User: The target is a transposase IS891/IS1136/IS1341 domain-containing protein from Cyanophyceae.

Target sequence: MLVVEAKLKNGTPEQYHQLDEAIKTSQFVRNSCVRYWRSNQGTTRNDLQKLCAVLADNKETPWVNKLNSQARQSAADRAWQSINRFYQNCHAKIPVKKGFPRFKKHSRSVEYKLTGYQLSDHRRKIKFTDGFKAGEFDLWCSQKTLVYYSEQQIKRVRVVRRADGYYCQFLIDVERQEYHEPTGQITGIDLGLKEFYTDAQGNTVENPRYLRK

Starting minibinder: SEKERKKKILNKAMDKLIKKLSSGKPIDEDKVTEIIQELYREVYKIGDSDLKKKFHKVLEEFGKND

Backbone model:
Amino acid sequence: MLVVEAKLKNGTPEQYHQLDEAIKTSQFVRNSCVRYWRSNQGTTRNDLQKLCAVLADNKETPWVNKLNSQARQSAADRAWQSINRFYQNCHAKIPVKKGFPRFKKHSRSVEYKLTGYQLSDHRRKIKFTDGFKAGEFDLWCSQKTLVYYSEQQIKRVRVVRRADGYYCQFLIDVERQEYHEPTGQITGIDLGLKEFYTDAQGNTVENPRYLRK
Amino acid sequence: SEKERKKKILNKAMDKLIKKLSSGKPIDEDKVTEIIQELYREVYKIGDSDLKKKFHKVLEEFGKND
């Protein structure tokens, strides 16, 4: 995976505020998933994915529905990564002092997958189309690097808040470049798949034994 | 039996930890995390459903310090 970063420009204060609301909602969904896991023995990754829909339909939290459905799923996966790391630490032979899943208090990002945004003007503009209606922003990238990649190669768009403004990080699946960066980021993807196979009971995925415990 | 003796010991240990976690007194979170990891291994080695339920109560109580 390659990351291409562009700064968001020419948004109004209200547009940036709506991006903050999306980030806060993503944090809420993630923390709700962690809370659910703490209170419900045997919670699986799929249970957290189902929880996203429950939260979106909950009258007590109507604003959750504004967040794009795949972005809600991304928030649940962030929670699952923390939970799965806890289980892996339980199986480690060396004690790990940190790694208990905790609430995030100051999240600075929200991650969209394939929906919830539209690129236009030869990748010079991005429009956020979910219920927050943050709308269109200019993308400032010093290079034309984003135009090298097809829509099919763009797997995720992460909005990141920093001290000096808001940025979009585009996660690109690169298989057919003349050359490319070393594959350190692919290691993170592999760990994610392995963490997925570590279940809520903390067993490795070995057929009947995993299910009987 | 030895298995029943271990269950009794683990139950007592978890009861004491739950009481400590719910007391409101300061805790060493890093140390509790290490203890929880060890409890997980011992509880799941035995596989008893009541032990697993109590272990999950430990997780819930520790999380309330969040």
């Amino acid at each position: 995976m390659l990351v291409v970063e562009a700064k968001l420009k020419n948004g109004t204060p209200e547009q940036y505020h709506q991006l903050d609301e999306a980030i806060k909602t993503s944090q809420f969904v993630r923390n709700s998933c962690v809370r659910y896991w703490r209170s419900n023995q045997g919670t699986t990754r799929n249970d957290l994915q189902k929880l996203c829909a429950v939260l979106a339909d909950n009258k007590e939290t109507p604003w959750v529905n504004k967040l794009n459905s795949q972005a809600r799923q991304s928030a649940a996966d962030r929670a699952w990564q923390s939970i799965n790391r806890f289980y892996q630490n339980c199986h480690a032979k060396i004690p790990v002092k940190k790694g208990f899943p905790r609430f995030k208090k100051h999240s600075r990002s929200v991650e969209y997958k394939l929906t919830g945004y539209q690129l236009s003007d030869h990748r010079r503009k991005i429009k956020f189309t979910d219920g927050f209606k943050a709308g269109e922003f200019d993308l400032w990238c010093s290079q034309k690097t984003l135009v090298y990649y097809s829509e099919q190669q763009i797997k995720r768009v992460r909005v990141v808040r920093r001290a000096d403004g808001y940025y979009c990080q585009f996660l690109i699946d690169v298989e057919r470049q003349e050359y490319h960066e070393p594959t350190g980021q692919i290691t993170g993807i592999d760990l994610g798949l392995k963490e997925f196979y570590t279940d809520a009971q903390g067993n490795t995925v070995e057929n009947p034994r995993y299910l009987r415990k | 039996s030895e298995k029943e003796r271990k269950k009794k010991i683990l139950n007592k240990a978890m009861d004491k930890l739950i009481k400590k976690l719910s007391s409101g007194k300061p805790i060493d979170e890093d140390k509790v995390t290490e203890i929880i990891q060890e409890l997980y291994r011992e509880v799941y080695k035995i596989g008893d459903s009541d032990l697993k339920k109590k272990f999950h109560k430990v997780l819930e109580e520790f999380g309330k310090n969040d």

None of these binders has been made or assayed, so every structure and binding effect is a prediction.

What does Gly63Trp do to the starting binder?

Model: It is predicted to diminish binding sharply. In the binder's third helix, the backbone of Gly63 hydrogen-bonds to target Arg38. With tryptophan there, no reliable bound arrangement emerges, probably because the helix lies too close to the target to admit a large ring.

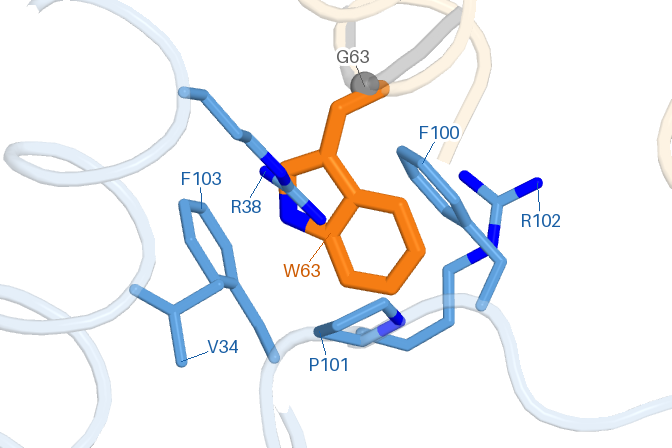
Gly63Trp overlaid on the earlier pose near target Arg38, Phe100 and Arg102, with the old residue gray, the new one orange and target residues blue. Each close-up shows one of several predicted models, with close polar atoms joined by dashes; some don't hold up in repeat predictions, and the text doesn't count them.

User: What about the neighboring substitution, Phe62Gln?

Model: That is expected to reduce affinity. Binder Phe62 rests against target Phe100 and Arg102, and its backbone hydrogen-bonds to that arginine. Glutamine keeps only the Phe100 contact, suggesting that a flexible amide is a poor replacement for a flat ring between aromatic and guanidinium groups.

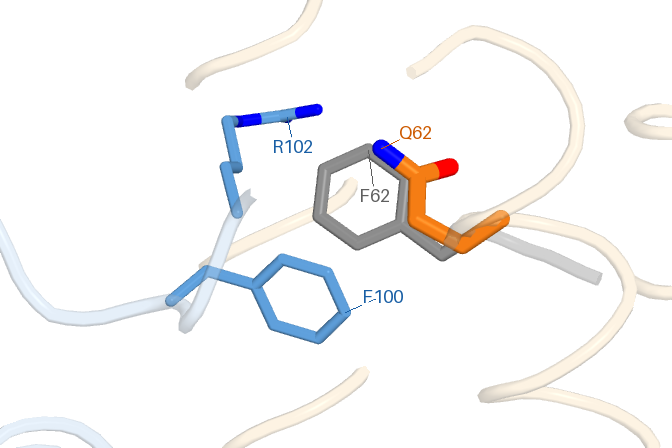
Phe62Gln beside target Phe100 and Arg102.

User: How does His56Ala fare?

Model: It comes out far behind in the prediction. His56, also in the third helix, hydrogen-bonds to the target backbone at Trp37, Arg38, Asn40 and Gln41. Alanine merely grazes Arg38 and Gln41, and its methyl group offers no hydrogen bond, so an anchor appears to be lost.

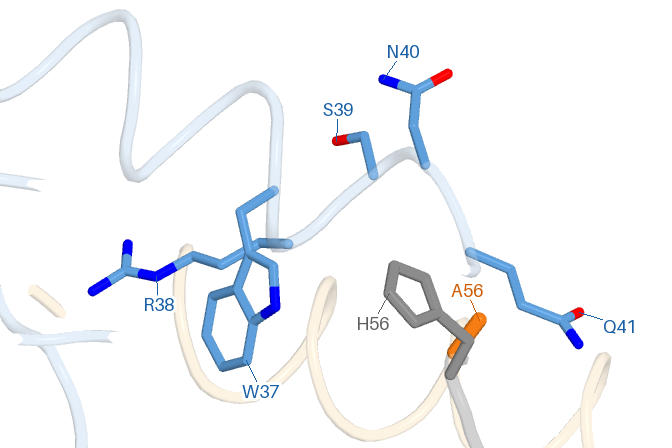
His56Ala near target residues Trp37 through Gln41.

User: And Lys45Asp, in the second helix?

Model: Predicted binding is essentially unchanged, so the working design remains the starting sequence. Neither lysine nor aspartate makes a lasting contact with the target, which probably explains why reversing the charge matters so little.

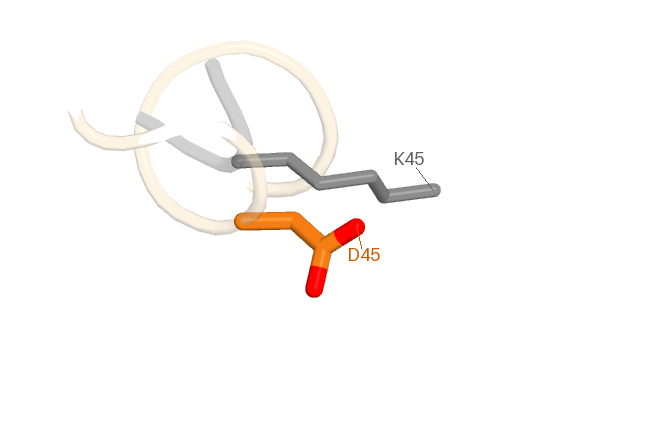
Lys45Asp, with no target residue near enough to show.

User: What happens with Thr33Trp?

Model: It is expected to hurt. Thr33, in the binder's second helix, touches target Lys97. Tryptophan spreads over target Phe86 and the loop from Lys97 to Phe100, hydrogen-bonding to the Lys97 backbone. However, binder Asp30 and Glu34 lose their packing against Lys97, and Glu34 also leaves target Pro95. The ring may gain its contacts by displacing its neighbors.

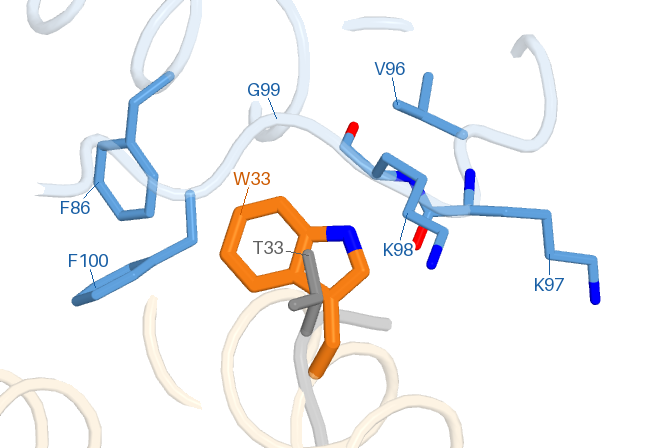
Thr33Trp with target Phe86 and the loop from Val96 to Phe100.

User: How about Phe62Trp?

Model: The prediction puts it well behind the working design. Tryptophan still lies against target Phe100 and Arg102, but the backbone hydrogen bond to Arg102 disappears. The larger ring may fit awkwardly, though that small change in contacts hardly explains so large a drop.

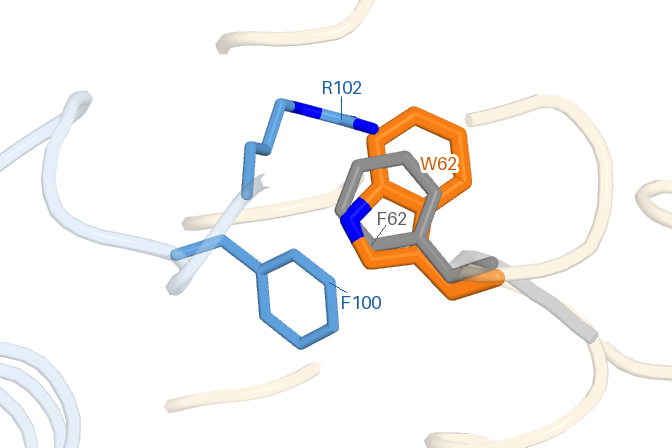
Phe62Trp next to target Phe100 and Arg102.

User: What does Gly63Leu do?

Model: It is expected to reduce affinity greatly. As with tryptophan, the model finds no convincing complex to replace the one in which glycine bonds to target Arg38. Even a medium-sized side chain seems too much for this space.

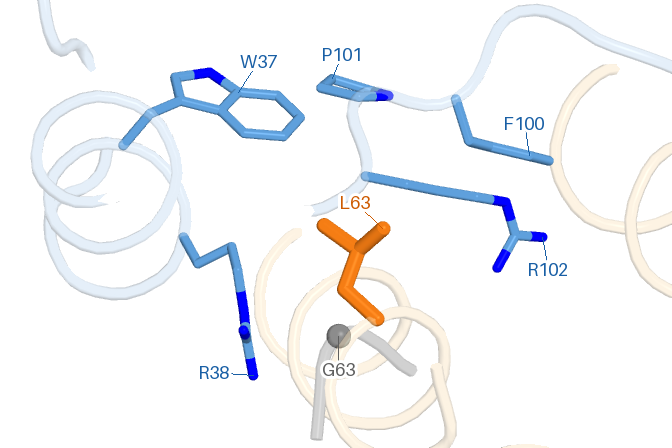
Gly63Leu among target Trp37, Arg38, Phe100 and Arg102.

User: What is the effect of Tyr40Val?

Model: Binding is predicted to diminish markedly. From the binder's second helix, Tyr40 lies against target Tyr87, Cys90 and His91 and hydrogen-bonds to the Gly202 backbone. Valine touches only target Phe86 and Cys90, and binder His56 loses some of its hold too. Valine is probably too short to span this patch.

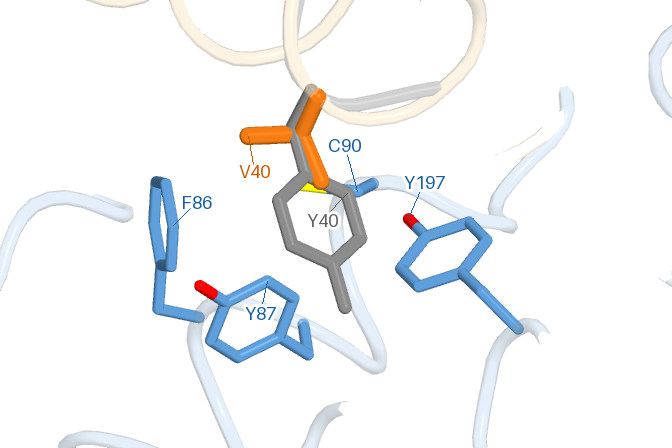
Tyr40Val near target Phe86, Tyr87 and Cys90, with the old binder overlaid on the new pose.

User: And Tyr40Leu?

Model: This also comes out far behind in the prediction. No dependable pose is found, so there are no new contacts to compare. Leucine reaches farther than valine but lacks tyrosine's ring and hydroxyl, suggesting that hydrophobicity alone is insufficient beside target Tyr87 and His91.

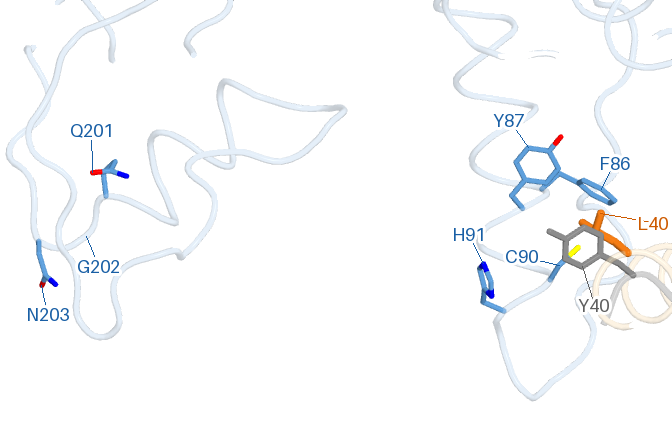
Tyr40Leu near target Tyr87, Cys90, His91 and Gly202.

User: What about Tyr40Thr?

Model: It is expected to hurt badly, and the binder's placement is again uncertain. Threonine has a hydroxyl, but holds it close to the helix. Together, these substitutions suggest that the site needs tyrosine's reach and broad aromatic face.

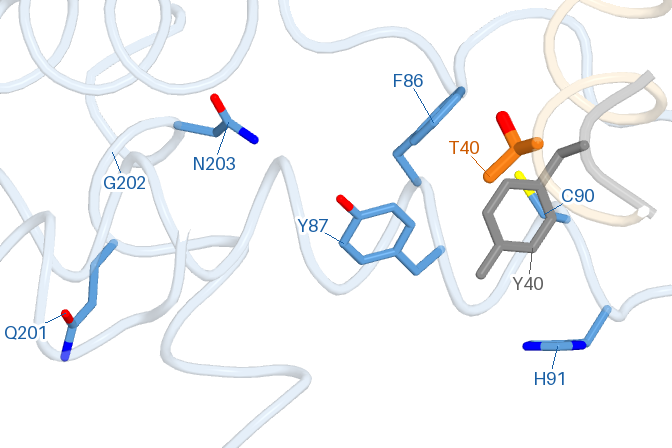
Tyr40Thr near target Tyr87, Cys90, His91 and Gly202.

User: How does Gln37Glu compare?

Model: It is predicted to diminish binding. Binder Gln37, a helical turn from Tyr40, contacts target Asn89 and Cys90 and hydrogen-bonds to the Val96 backbone. Glutamate retains only the Cys90 contact. Its shape is similar, but its carboxylate cannot donate a hydrogen bond, which may be what the target backbone requires.

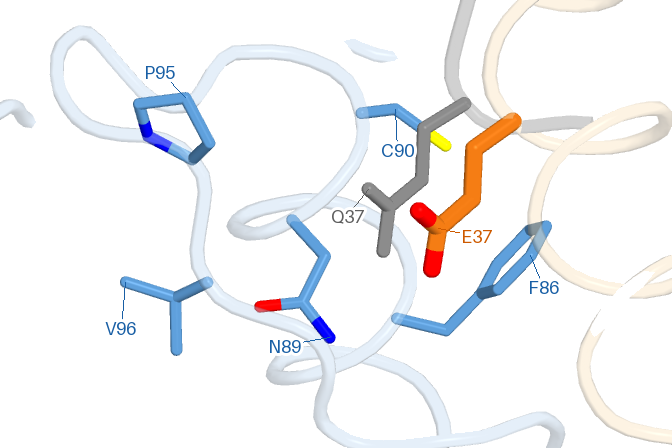
Gln37Glu beside target Asn89, Cys90 and Val96.

User: What does Glu60Trp change?

Model: Affinity is expected to fall. Glu60, in the binder's third helix, only brushes target Arg38 and Ser39, while tryptophan settles against Ser39. The contacts give no clear reason for the decline, although a large hydrophobic ring may be ill suited to this polar edge.

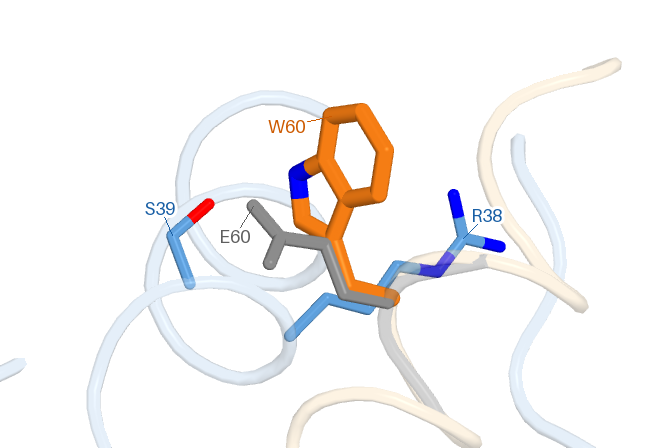
Glu60Trp beside target Arg38 and Ser39.

User: And Tyr44Arg?

Model: It comes out about level in the prediction and is not kept. Binder Tyr44, in the second helix, touches target Gln201, whereas arginine meets Phe196. Binder Tyr40 and Lys52 also reach that phenylalanine, while binder His56 and Phe62 lose some contacts. The gains and losses may cancel.

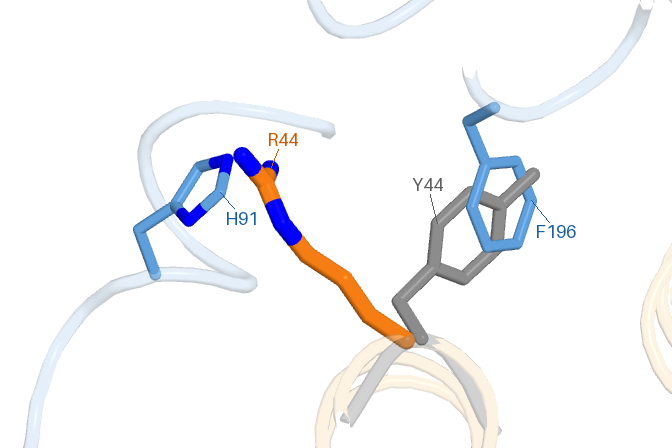
Tyr44Arg near target His91 and Phe196, with the old binder overlaid on the new pose.

User: How does Glu60Asp do?

Model: It is expected to make little difference, so glutamate stays. The shorter acid turns a glancing contact into a hydrogen bond with target Ser39, but binder His56 loses its bonds to the target backbone at Asn40 and Gln41, possibly offsetting the gain.

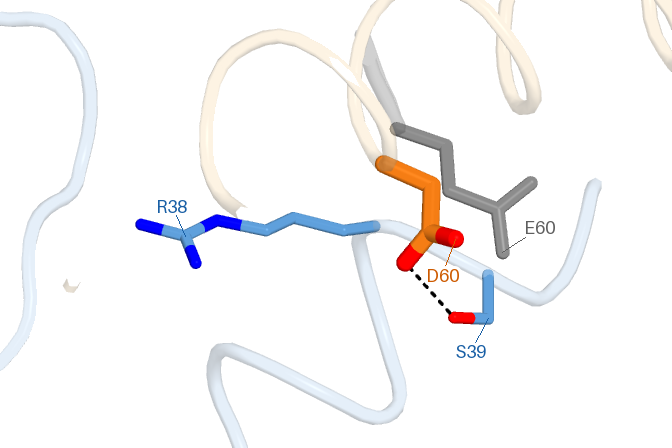
Glu60Asp beside target Arg38 and Ser39.

User: What happens with His56Trp?

Model: It is predicted to boost binding, and this becomes the working design. Tryptophan preserves histidine's hydrogen bonds to the target backbone at Trp37 and Arg38, and still touches Asn40 and Gln41 without bonding to them. It also gains packing against target Trp37. The indole probably suits this site by pairing an NH donor with a broader surface, whereas alanine offered neither. Binder Phe62 loses its backbone bond to target Arg102 here too, so that bond seems dispensable.

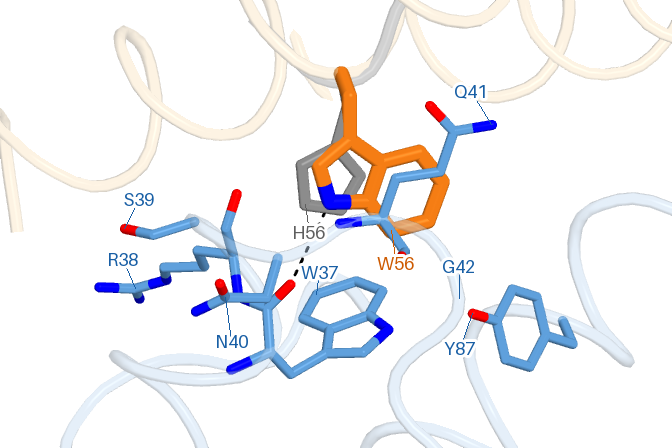
His56Trp with target Trp37 through Gly42 and Tyr87.

User: What does Thr33Asn do in that background?

Model: It is expected to enhance affinity and joins Trp56 in the working design. In this background, threonine touches target Lys97 and Phe100 and hydrogen-bonds to Arg102. Asparagine instead bonds to the backbone of Lys97 and Phe100 and lies against Lys97 and Lys98. Binder Arg41 also gains a bond to the backbone of target Ala92. A compact amide can both donate and accept, and it seems to engage the loop without displacing binder Asp30 and Glu34 as tryptophan did.

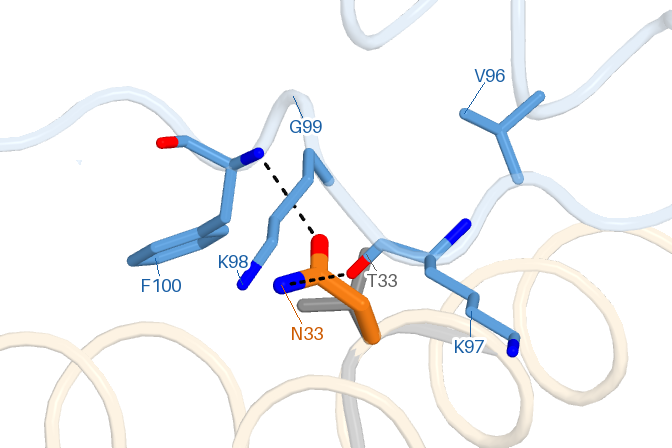
Thr33Asn beside the target loop from Val96 to Phe100, with the old binder overlaid on the new pose.

User: And Gln37Met on top of that?

Model: It is predicted to diminish binding substantially. Methionine keeps glutamine's contacts with target Asn89 and Cys90 and adds Phe86 and Gly99, but loses the hydrogen bond to the Val96 backbone. Binder Asp30 and Glu34 also give up packing on the same target loop. Like glutamate, methionine has no side-chain donor, which points to the amide as the important feature.

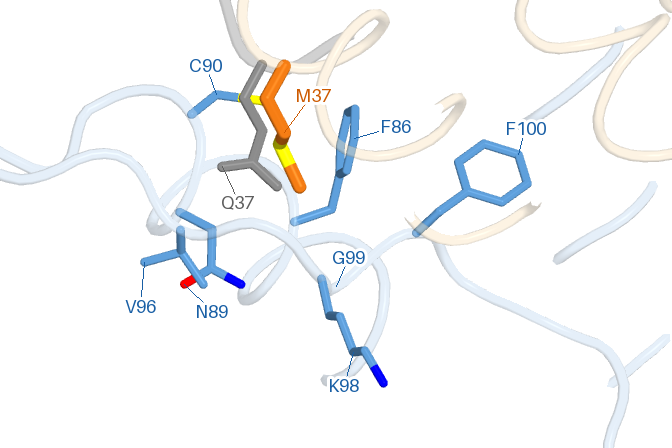
Gln37Met among target Phe86, Asn89, Cys90, Val96 and Gly99.

User: Which design is best overall, and what does this target want from a binder?

Model: The best is Thr33Asn/His56Trp, which comes out far ahead of the start in the prediction and has a confidently modelled interface.

Final sequence: SEKERKKKILNKAMDKLIKKLSSGKPIDEDKVNEIIQELYREVYKIGDSDLKKKFWKVLEEFGKND

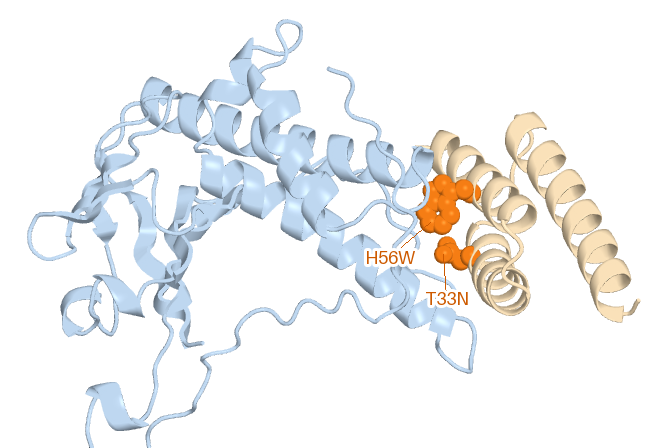
The whole final complex, with the target pale blue, the binder pale orange and the side chains changed by Thr33Asn/His56Trp as orange spheres.

The predictions favor amides and aromatic rings fitted to particular sites. In the binder's second helix, Asn33 and Gln37 hydrogen-bond to the backbone of the target loop from Val96 to Phe100, while Tyr40 covers target Tyr87, Cys90 and His91. In the third helix, position 56 favors a large ring with a donor facing target Trp37 and Arg38, position 62 favors phenylalanine against target Phe100 and Arg102, and position 63 is best left as glycine.

Binder Glu29, Asp30 and Asp66 form modelled salt bridges with target Arg102, Lys98 and Arg38, though none was varied. Binder positions 44 and 45 tolerate the charge changes tried, and position 60 accepts either acid.

The predictions argue against adding bulk at binder position 63, shortening 40 or 56, removing the donor at 37, swapping Phe62 for glutamine, and placing tryptophan at 33, 60 or 62. Extra contact appears useful only when the side chain fits its site and leaves the neighboring anchors in place.